Mutating a nanobody against UPF0102 protein UW94_C0012G0019

The target is UPF0102 protein UW94_C0012G0019, from the Parcubacteria group.

Target sequence: MGRRTSGGMSFFGFKTRLKSQPSNAGKLGEERAKDYLQNKGMKLVARNFGCRWGELDLIMRDDETLVIVEVRVRSSAEYGLAHETVNHKKQLKIIKATKFYIQQENWWGDVRFDVVAVVPTGEDKFSIEHIKDAFSA

Starting nanobody sequence: QVQLQESGGGLVQAGGSLRLSCAASGNISGIRAMGWYRQAPGKEREFVAGILSGFTFYADSVKGRFTISRDNAKNTVYLQMNSLKPEDTAVYYCAARDAKTRKPYWGQGTQVTVSS

In silico complex, binder last:
């Protein structure tokens, strides 16, 4: 009862969330993706949905289809990250979070997974590529 | 109106397998979610398995033993039941829901009896 084992302040579990975090570009990219999709007639349902299994960037409706949108912002051509694809590990997390979301919201309509790639092309300009049905559950 | 027609029930020995089918017909354009419920004598109807847009859902009591699948071209849902136990004895009902109205539709039920 006198033993103190708390020399273990876990720095990896104690990472301060920097509020100024990355993301003027990330936030702007996501906002541009949202605006692009709304201009195509989709309706915003939710954004930044999180649960223990993963996170969903944008949740939209395209008529009677629930569309889960992963937003990718390319910051450099050297990154080589394919903006058209989401790696398999990330797909599984998105699918798991979606399963939780649709159970929680009691959704019984169609579900689709899209990717929106946002690529800076100059001063405050972006190129947007929308990939419908980028992967499936 | 939506009509659901179950088939494939019957008597089987414990450890055996059965495959249930449910064909949907009528005004099915709004039907997306389909699944199976069951009701044993003296018990409430309980969820067994469901399918929606490739997602499958199972009650804990049947995970690993039952598999739900769907043939969209035939508007038919299947329940493959393996490693059957006497506790699985029940009337099995096909269920569907309209995506817009949330109106539920039920089949007539098919008896599954698992003997020791």
């Amino acid at each position: 009862m006198g033993r103190r084992t708390s020399g273990g302040m876990s720095f990896f579990g104690f990472k301060t969330r920097l509020k100024s975090q990355p993301s003027n570009a990330g936030k702007l990219g996501e906002e541009r993706a949202k605006d692009y999709l709304q201009n195509k007639g989709m309706k915003l349902v939710a954004r930044n949905f999180g649960c223990r299994w993963g996170e969903l960037d944008l949740i939209m409706r395209d008529d009677e289809t629930l569309v889960i949108v992963e937003v990718r912002v390319r910051s450099s051509a050297e990154y080589g990250l394919a903006h058209e694809t989401v790696n398999h590990k990330k797909q599984l997390k998105i699918i798991k979070a979606t399963k939780f979301y649709i159970q929680q919201e009691n959704w019984w309509g169609d579900v689709r997974f899209d990717v929106v790639a946002v690529v800076p092309t100059g001063e405050d300009k972006f190129s947007i590529e929308h990939i419908k049905d980028a992967f499936s559950a | 109106q939506v009509q659901l027609q179950e088939s494939g029930g019957g008597l089987v020995q414990a450890g055996g397998s059965l495959r249930l089918s449910c064909a949907a017909s009528g005004n099915i354009s709004g039907i997306r979610a389909m699944g199976w419920y069951r009701q044993a004598p003296g018990k409430e109807r309980e969820f067994v398995a469901g399918i929606l847009s490739g997602f499958t859902f199972y009650a804990d009591s049947v995970k690993g033993r039952f598999t739900i699948s769907r043939d969209n071209a035939k508007n038919t849902v299947y329940l493959q039941m393996n490693s059957l136990k006497p506790e699985d004895t029940a009337v099995y009902y096909c269920a569907a829901r309209d995506a817009k109205t949330r109106k539920p539709y039920w089949g007539q039920g098919t008896q599954v009896t698992v003997s020791s």

All structures here are modeled, and the effects on binding are estimates that no experiment has tested.

The first mutant changes Lys100 to Arg in CDR3 (numbering runs sequentially along each chain) and is predicted to be harmless, with no real gain. Lysine rests against the target's Glu64, whereas arginine keeps the positive charge but only grazes it. New contacts elsewhere with target Phe11 and Phe12 bring no net benefit, so the parent sequence is unchanged.

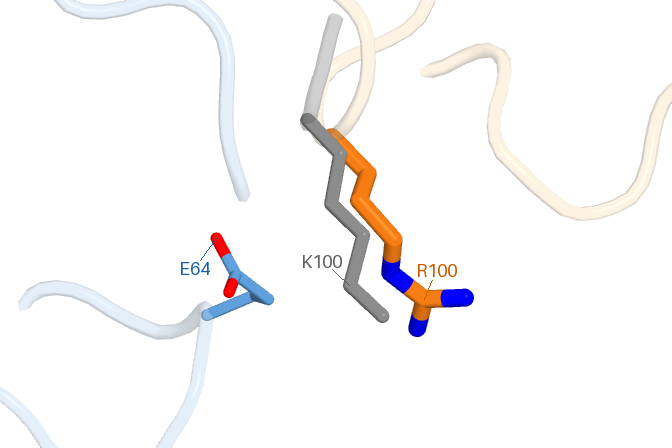
Lys100 to Arg beside target Glu64, with the old side chain gray, the new one orange and target residues blue. Dashes in these pictures mark polar contacts in a single prediction; a bond that most other predictions lack is treated as absent in the text.

Pairing Leu52 to Ile with Phe55 to Trp, both in CDR2, is strongly disfavored by the calculation. In the parent sequence, Leu52 lies against target Trp107 and Trp108, while Phe55 meets a largely hydrophobic patch of Ile95, Thr98, Lys99, Ile102, Val111, Phe113 and Ala137. The mutant cannot be placed reliably. Altered branching or added bulk may spoil the fit, but neither can be singled out.

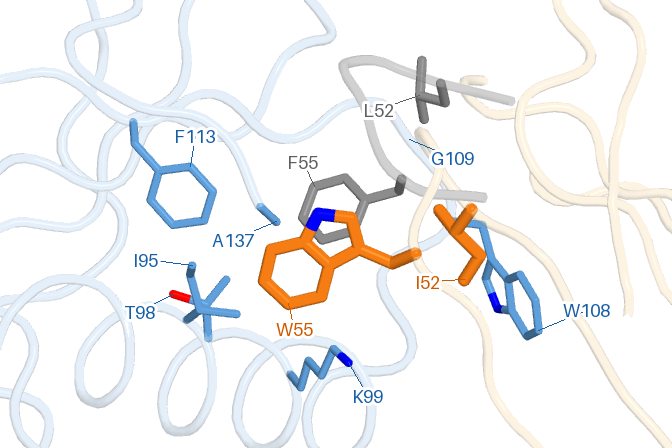
Leu52 to Ile and Phe55 to Trp, with target residues including Ile95, Lys99, Trp108 and Phe113.

Phe57 to Pro, also in CDR2, comes out far behind in the prediction. The phenyl ring normally covers Lys99, Ile102 and Gln103 on a target helix, and the mutant has no dependable binding mode. Proline removes that ring and constrains the backbone, either of which could matter.

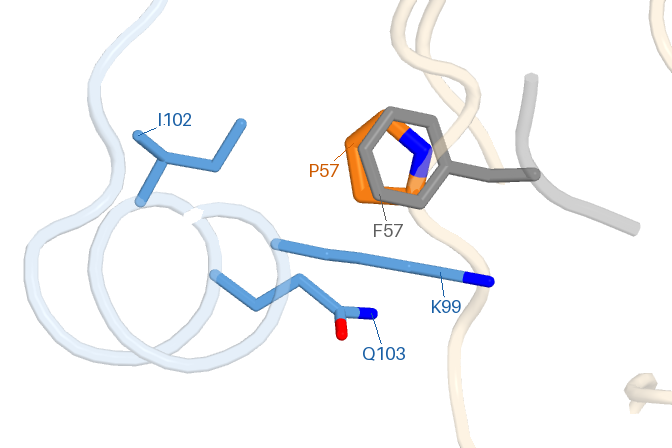
Phe57 to Pro near target Lys99, Ile102 and Gln103.

Combining Leu52 to Glu with Ala99 to Ser in CDR3 is expected to reduce affinity greatly. The modeled complex becomes uncertain. Ala99 only brushes target Trp108 and Gly109, so a charge at position 52, beside the target's tryptophans, is the more plausible cause, although it is not tested alone.

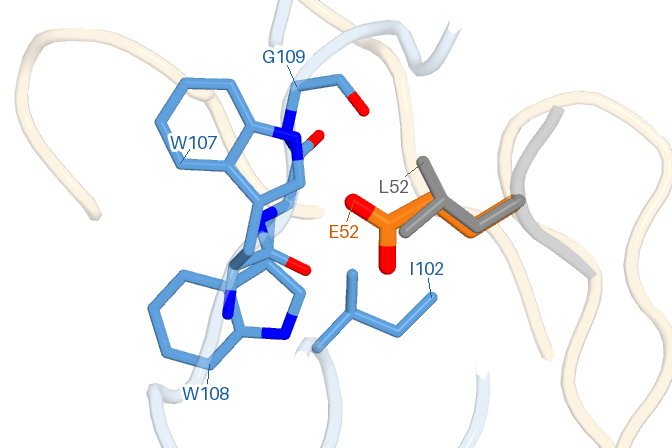
Leu52 to Glu, overlaid on the parent pose near target Ile102, Trp107, Trp108 and Gly109.

Phe55 to Tyr is predicted to be very harmful. Tyrosine adds just a hydroxyl, yet no convincing complex results. The target patch around Ile95, Val111 and Phe113 probably lacks the room or the hydrogen-bond partner that this group needs.

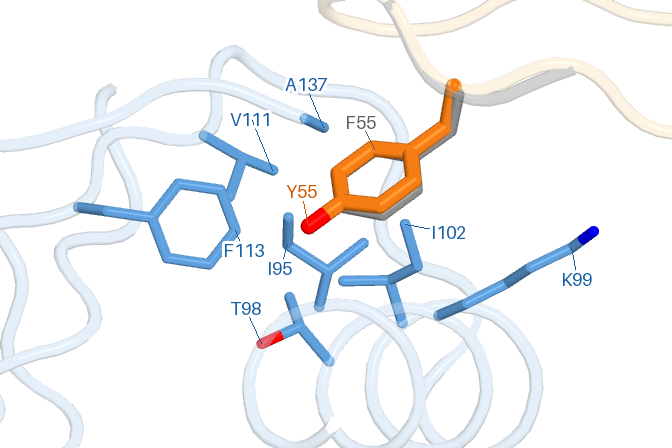
Phe55 to Tyr, overlaid on the parent pose among target residues including Ile95, Ile102, Val111 and Phe113.

Phe55 to Leu is favored by the calculation and is carried into the parent sequence. Leucine retains contact with target Lys99, Val111 and Ala137 while giving up Ile95, Thr98, Ile102 and Phe113. Taken with the tyrosine result, this suggests a tight site where a smaller hydrophobic side chain sits more comfortably, even though it touches less.

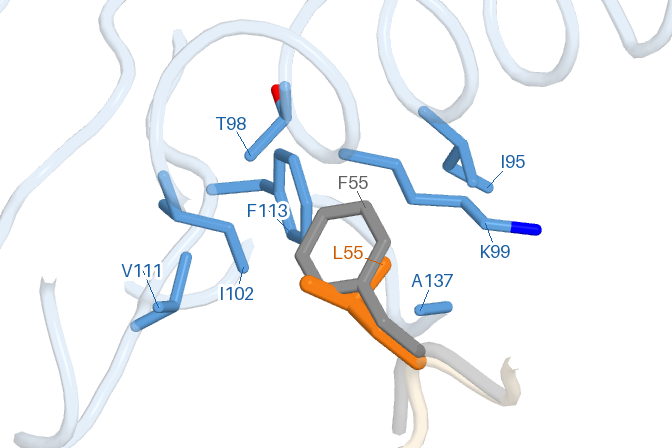
Phe55 to Leu among target residues including Lys99, Val111, Phe113 and Ala137.

Arg32 to Lys in CDR1, together with Ala99 to Pro, comes out level in the prediction and is not kept. Lysine stays against target Gly109 and Asp110 but loses arginine's salt bridge to Asp110. Possibly in compensation, proline settles onto target Trp108 and Gly109, and the binder's Ser53 gains a hydrogen bond to Asp110.

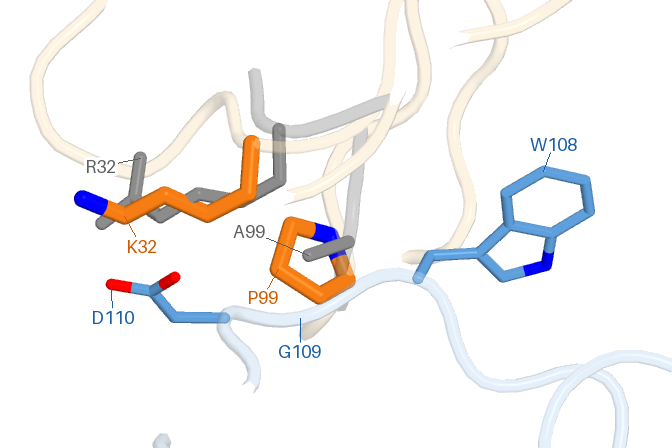
Arg32 to Lys and Ala99 to Pro beside target Trp108, Gly109 and Asp110.

On its own, Ala99 to Pro is disfavored by the calculation. Proline meets target Trp108 more fully than alanine does, so lost packing is an unlikely explanation. The comparison with the preceding mutant suggests that Lys32 offsets a cost of proline, perhaps one of loop geometry.

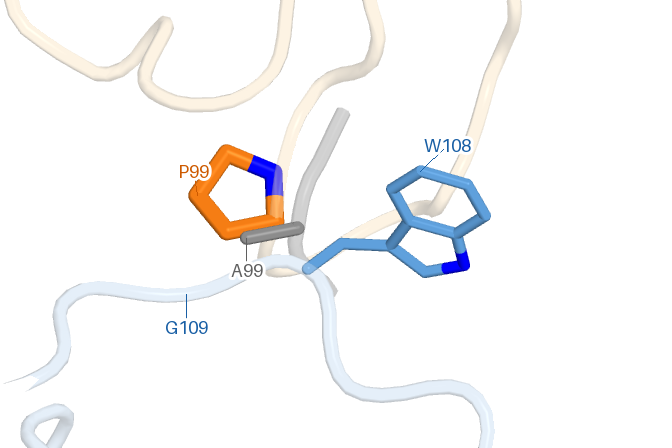
Ala99 to Pro beside target Trp108 and Gly109.

Gly50 to Arg in CDR2 is expected to leave affinity about the same, and glycine stays. Where glycine only skims target Phe12, arginine reaches Trp108 and hydrogen-bonds to Gln103 and Asn106. The nanobody shifts, and among other changes its Tyr37 gains contact with Trp108 while its Leu52 loses it. The rearrangement may cancel the value of the new bonds.

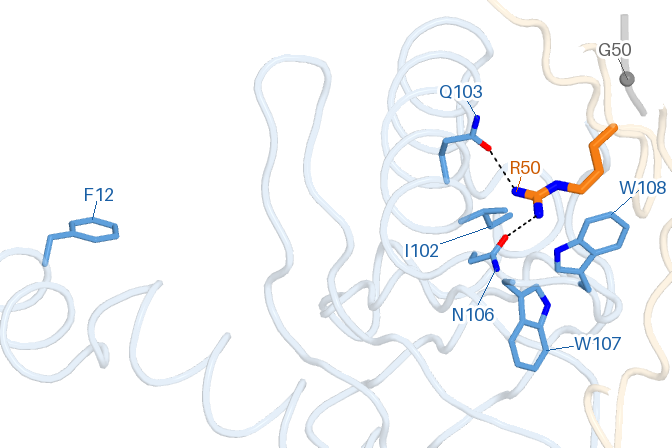
Gly50 to Arg with target residues including Phe12, Gln103, Asn106 and Trp108.

With Pro104 to Leu in CDR3, the mutant comes out ahead in the prediction and becomes the parent sequence. Proline has no consistent partner on the target, whereas leucine reaches Phe11. This added hydrophobic contact is a plausible source of the gain, though a freer backbone could also contribute.

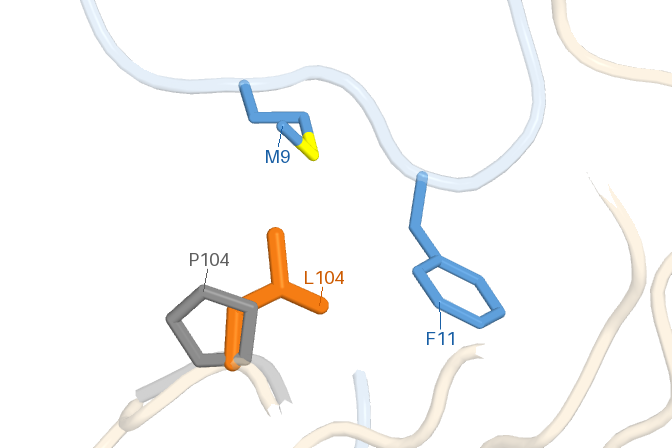
Pro104 to Leu near target Met9 and Phe11.

The calculation strongly disfavors Phe57 to Leu. In the current parent sequence, Phe57 spans target Phe12, Lys99, Ile102 and Gln103. Leucine keeps only Gln103, and the nanobody moves. Hydrophobicity alone seems insufficient at this position, where a broad, flat ring can cover more of the helix.

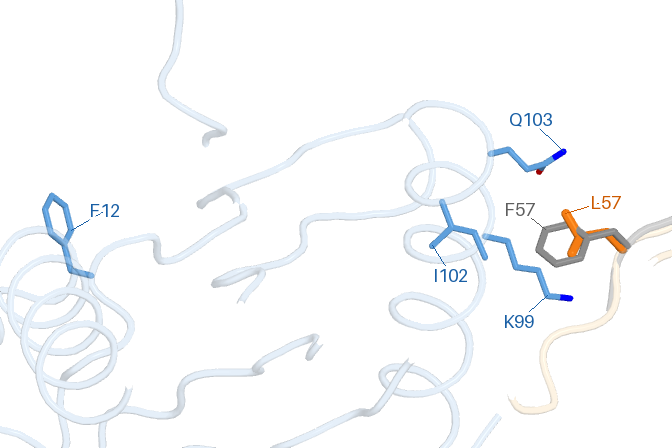
Phe57 to Leu with target Phe12, Lys99, Ile102 and Gln103.

Gly50 to Arg combined with Arg97 to Gly in CDR3 is predicted to be neutral and is set aside. Removing the Arg97 side chain gives up most of its contact with target Trp108. In a shifted pose, the binder's Arg50 and Tyr37 meet that tryptophan, perhaps standing in for it, and Arg50 again bonds to target Gln103 and Asn106.

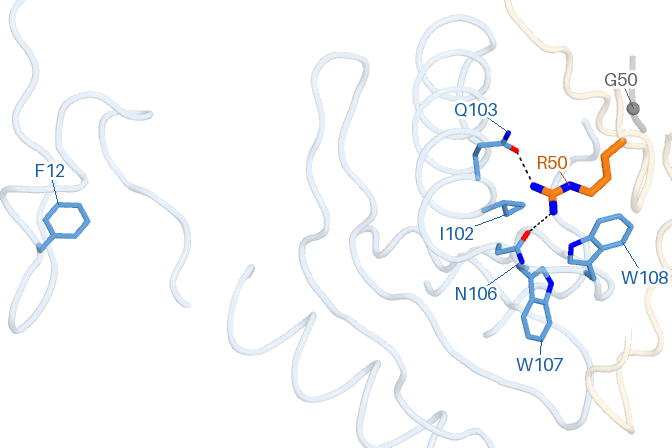
Gly50 to Arg near target residues including Ile102, Gln103, Asn106 and Trp108.

A mutant carrying Phe57 to Ala and Leu104 to Gly falls far behind in the prediction. It strips away both the ring on the target helix and the side chain on target Phe11, and no trustworthy pose remains. Both losses may count, though the other Phe57 mutants suggest that losing the ring could be enough.

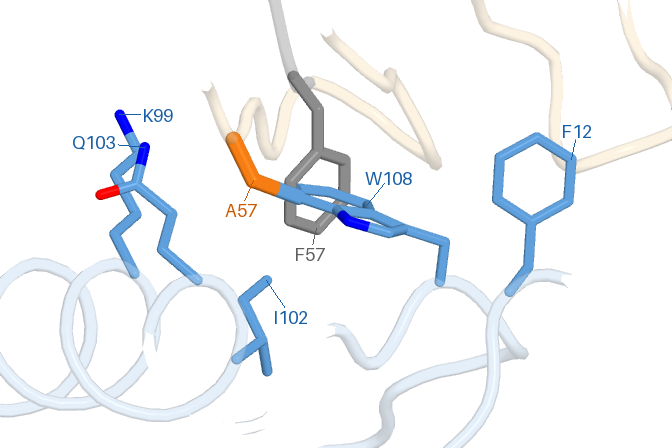
Phe57 to Ala with target Phe12, Lys99, Ile102, Gln103 and Trp108.

Ile28 to Thr in CDR1 is predicted to be harmless but no better, so the parent sequence stands. Neither side chain makes lasting contact with the target, which fits the lack of effect.

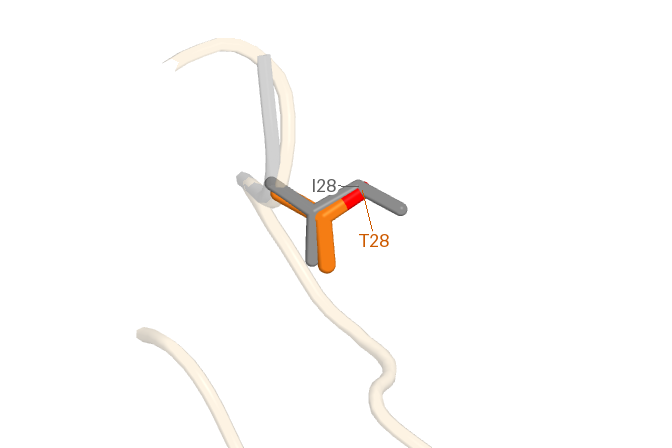
Ile28 to Thr, with no target residue close enough to be drawn.

Changing Arg32 to His along with Gly54 to Ser in CDR2 makes little difference to expected affinity, and neither is adopted. Histidine still touches target Gly109 and Asp110 but forms no salt bridge. Ser54 hydrogen-bonds to the backbone of target Ala137, and the binder's Leu52, Ser53 and Leu55 also gain contacts, which may balance the loss.

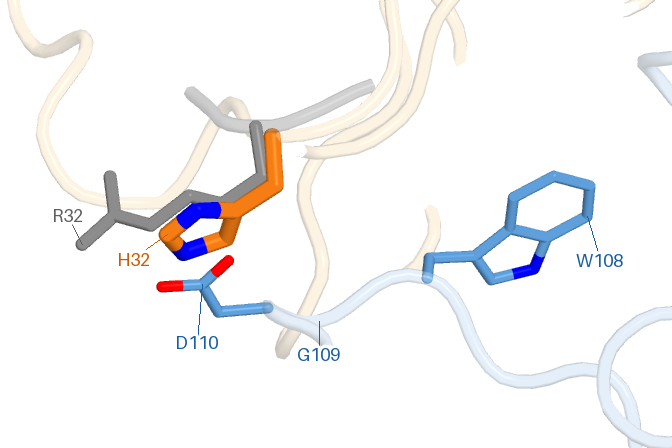
Arg32 to His beside target Trp108, Gly109 and Asp110.

Gly50 to Arg with Thr56 to Ser, both in CDR2, is expected to reduce affinity sharply. Serine preserves threonine's backbone hydrogen bond to target Lys99, but the pose shifts, and Arg50 touches target Trp108 without bonding to Gln103 or Asn106. Since earlier mutants tolerate Arg50, the serine or the pairing is the likelier cause.

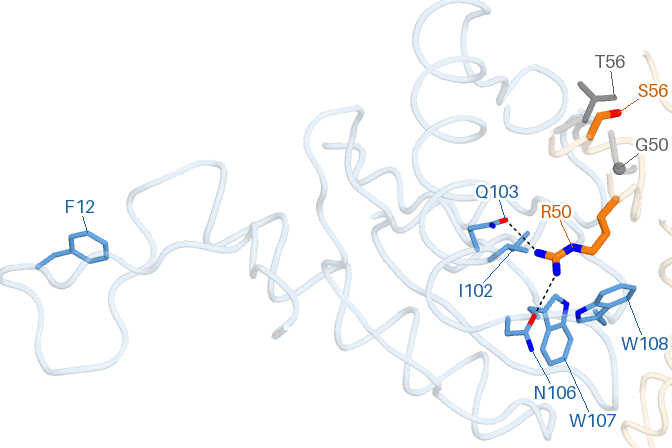
Gly50 to Arg and Thr56 to Ser, with target residues including Gln103, Asn106 and Trp108.

Ile28 to Thr together with Ala96 to Pro in CDR3 is predicted to be helpful, and both mutations are kept. Neither position holds a steady contact with the target before or after, so contacts do not explain the gain. Because Thr28 alone is neutral in the same parent sequence, Pro96 appears to make the difference, by itself or with Thr28, perhaps by stiffening the base of CDR3.

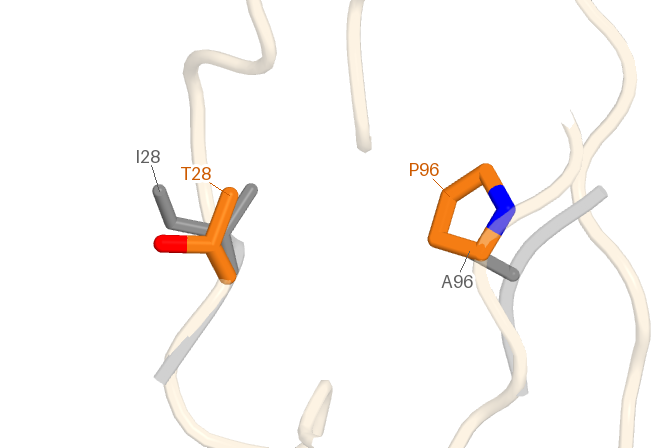
Ile28 to Thr and Ala96 to Pro, with no target residue near enough to be shown.

The best design overall carries Ile28 to Thr, Phe55 to Leu, Ala96 to Pro and Pro104 to Leu. It comes out far ahead of the starting nanobody in the prediction, with a confidently modeled interface.

Final sequence: QVQLQESGGGLVQAGGSLRLSCAASGNTSGIRAMGWYRQAPGKEREFVAGILSGLTFYADSVKGRFTISRDNAKNTVYLQMNSLKPEDTAVYYCAPRDAKTRKLYWGQGTQVTVSS

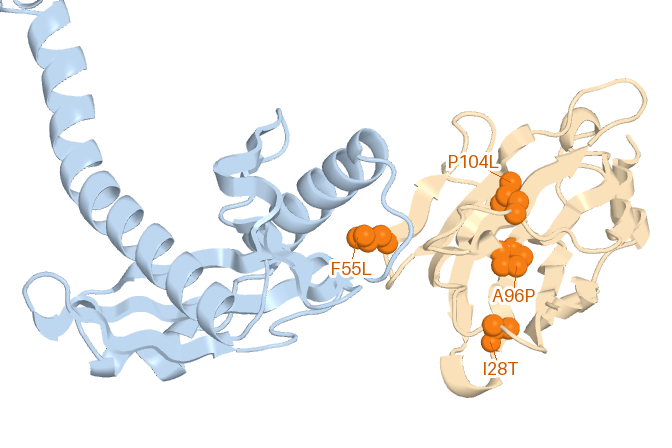
The final complex, with the target pale blue, the binder pale orange and the side chains that differ from the start as orange spheres.

For this target, the predictions favor an interface built around CDR2. They prefer phenylalanine at binder position 57, across target Lys99, Ile102 and Gln103, and a compact hydrophobic leucine at 55, against Lys99, Val111 and Ala137. Nearby, Ser53 hydrogen-bonds to the backbone of target Val111, and the backbone of Thr56 bonds to target Lys99.

Target Trp108 is a second focus, surrounded by the binder's Ala33, Leu52, Arg97 and Arg102. The binder's Arg32 and Lys100 bring positive charge to target Asp110 and Glu64, although the Arg32 salt bridge appears dispensable alongside other mutations. In CDR3, the calculation favors proline at 96, tested only with Thr28, and leucine at 104, although its contact with target Phe11 is not evident in the final model.

The predictions argue against replacing the ring at 57, putting tyrosine at 55, or introducing proline alone at 99. Tryptophan at 55, isoleucine or glutamate at 52, serine at 56 and glycine at 104 also merit caution, though each is disfavored only as part of a pair.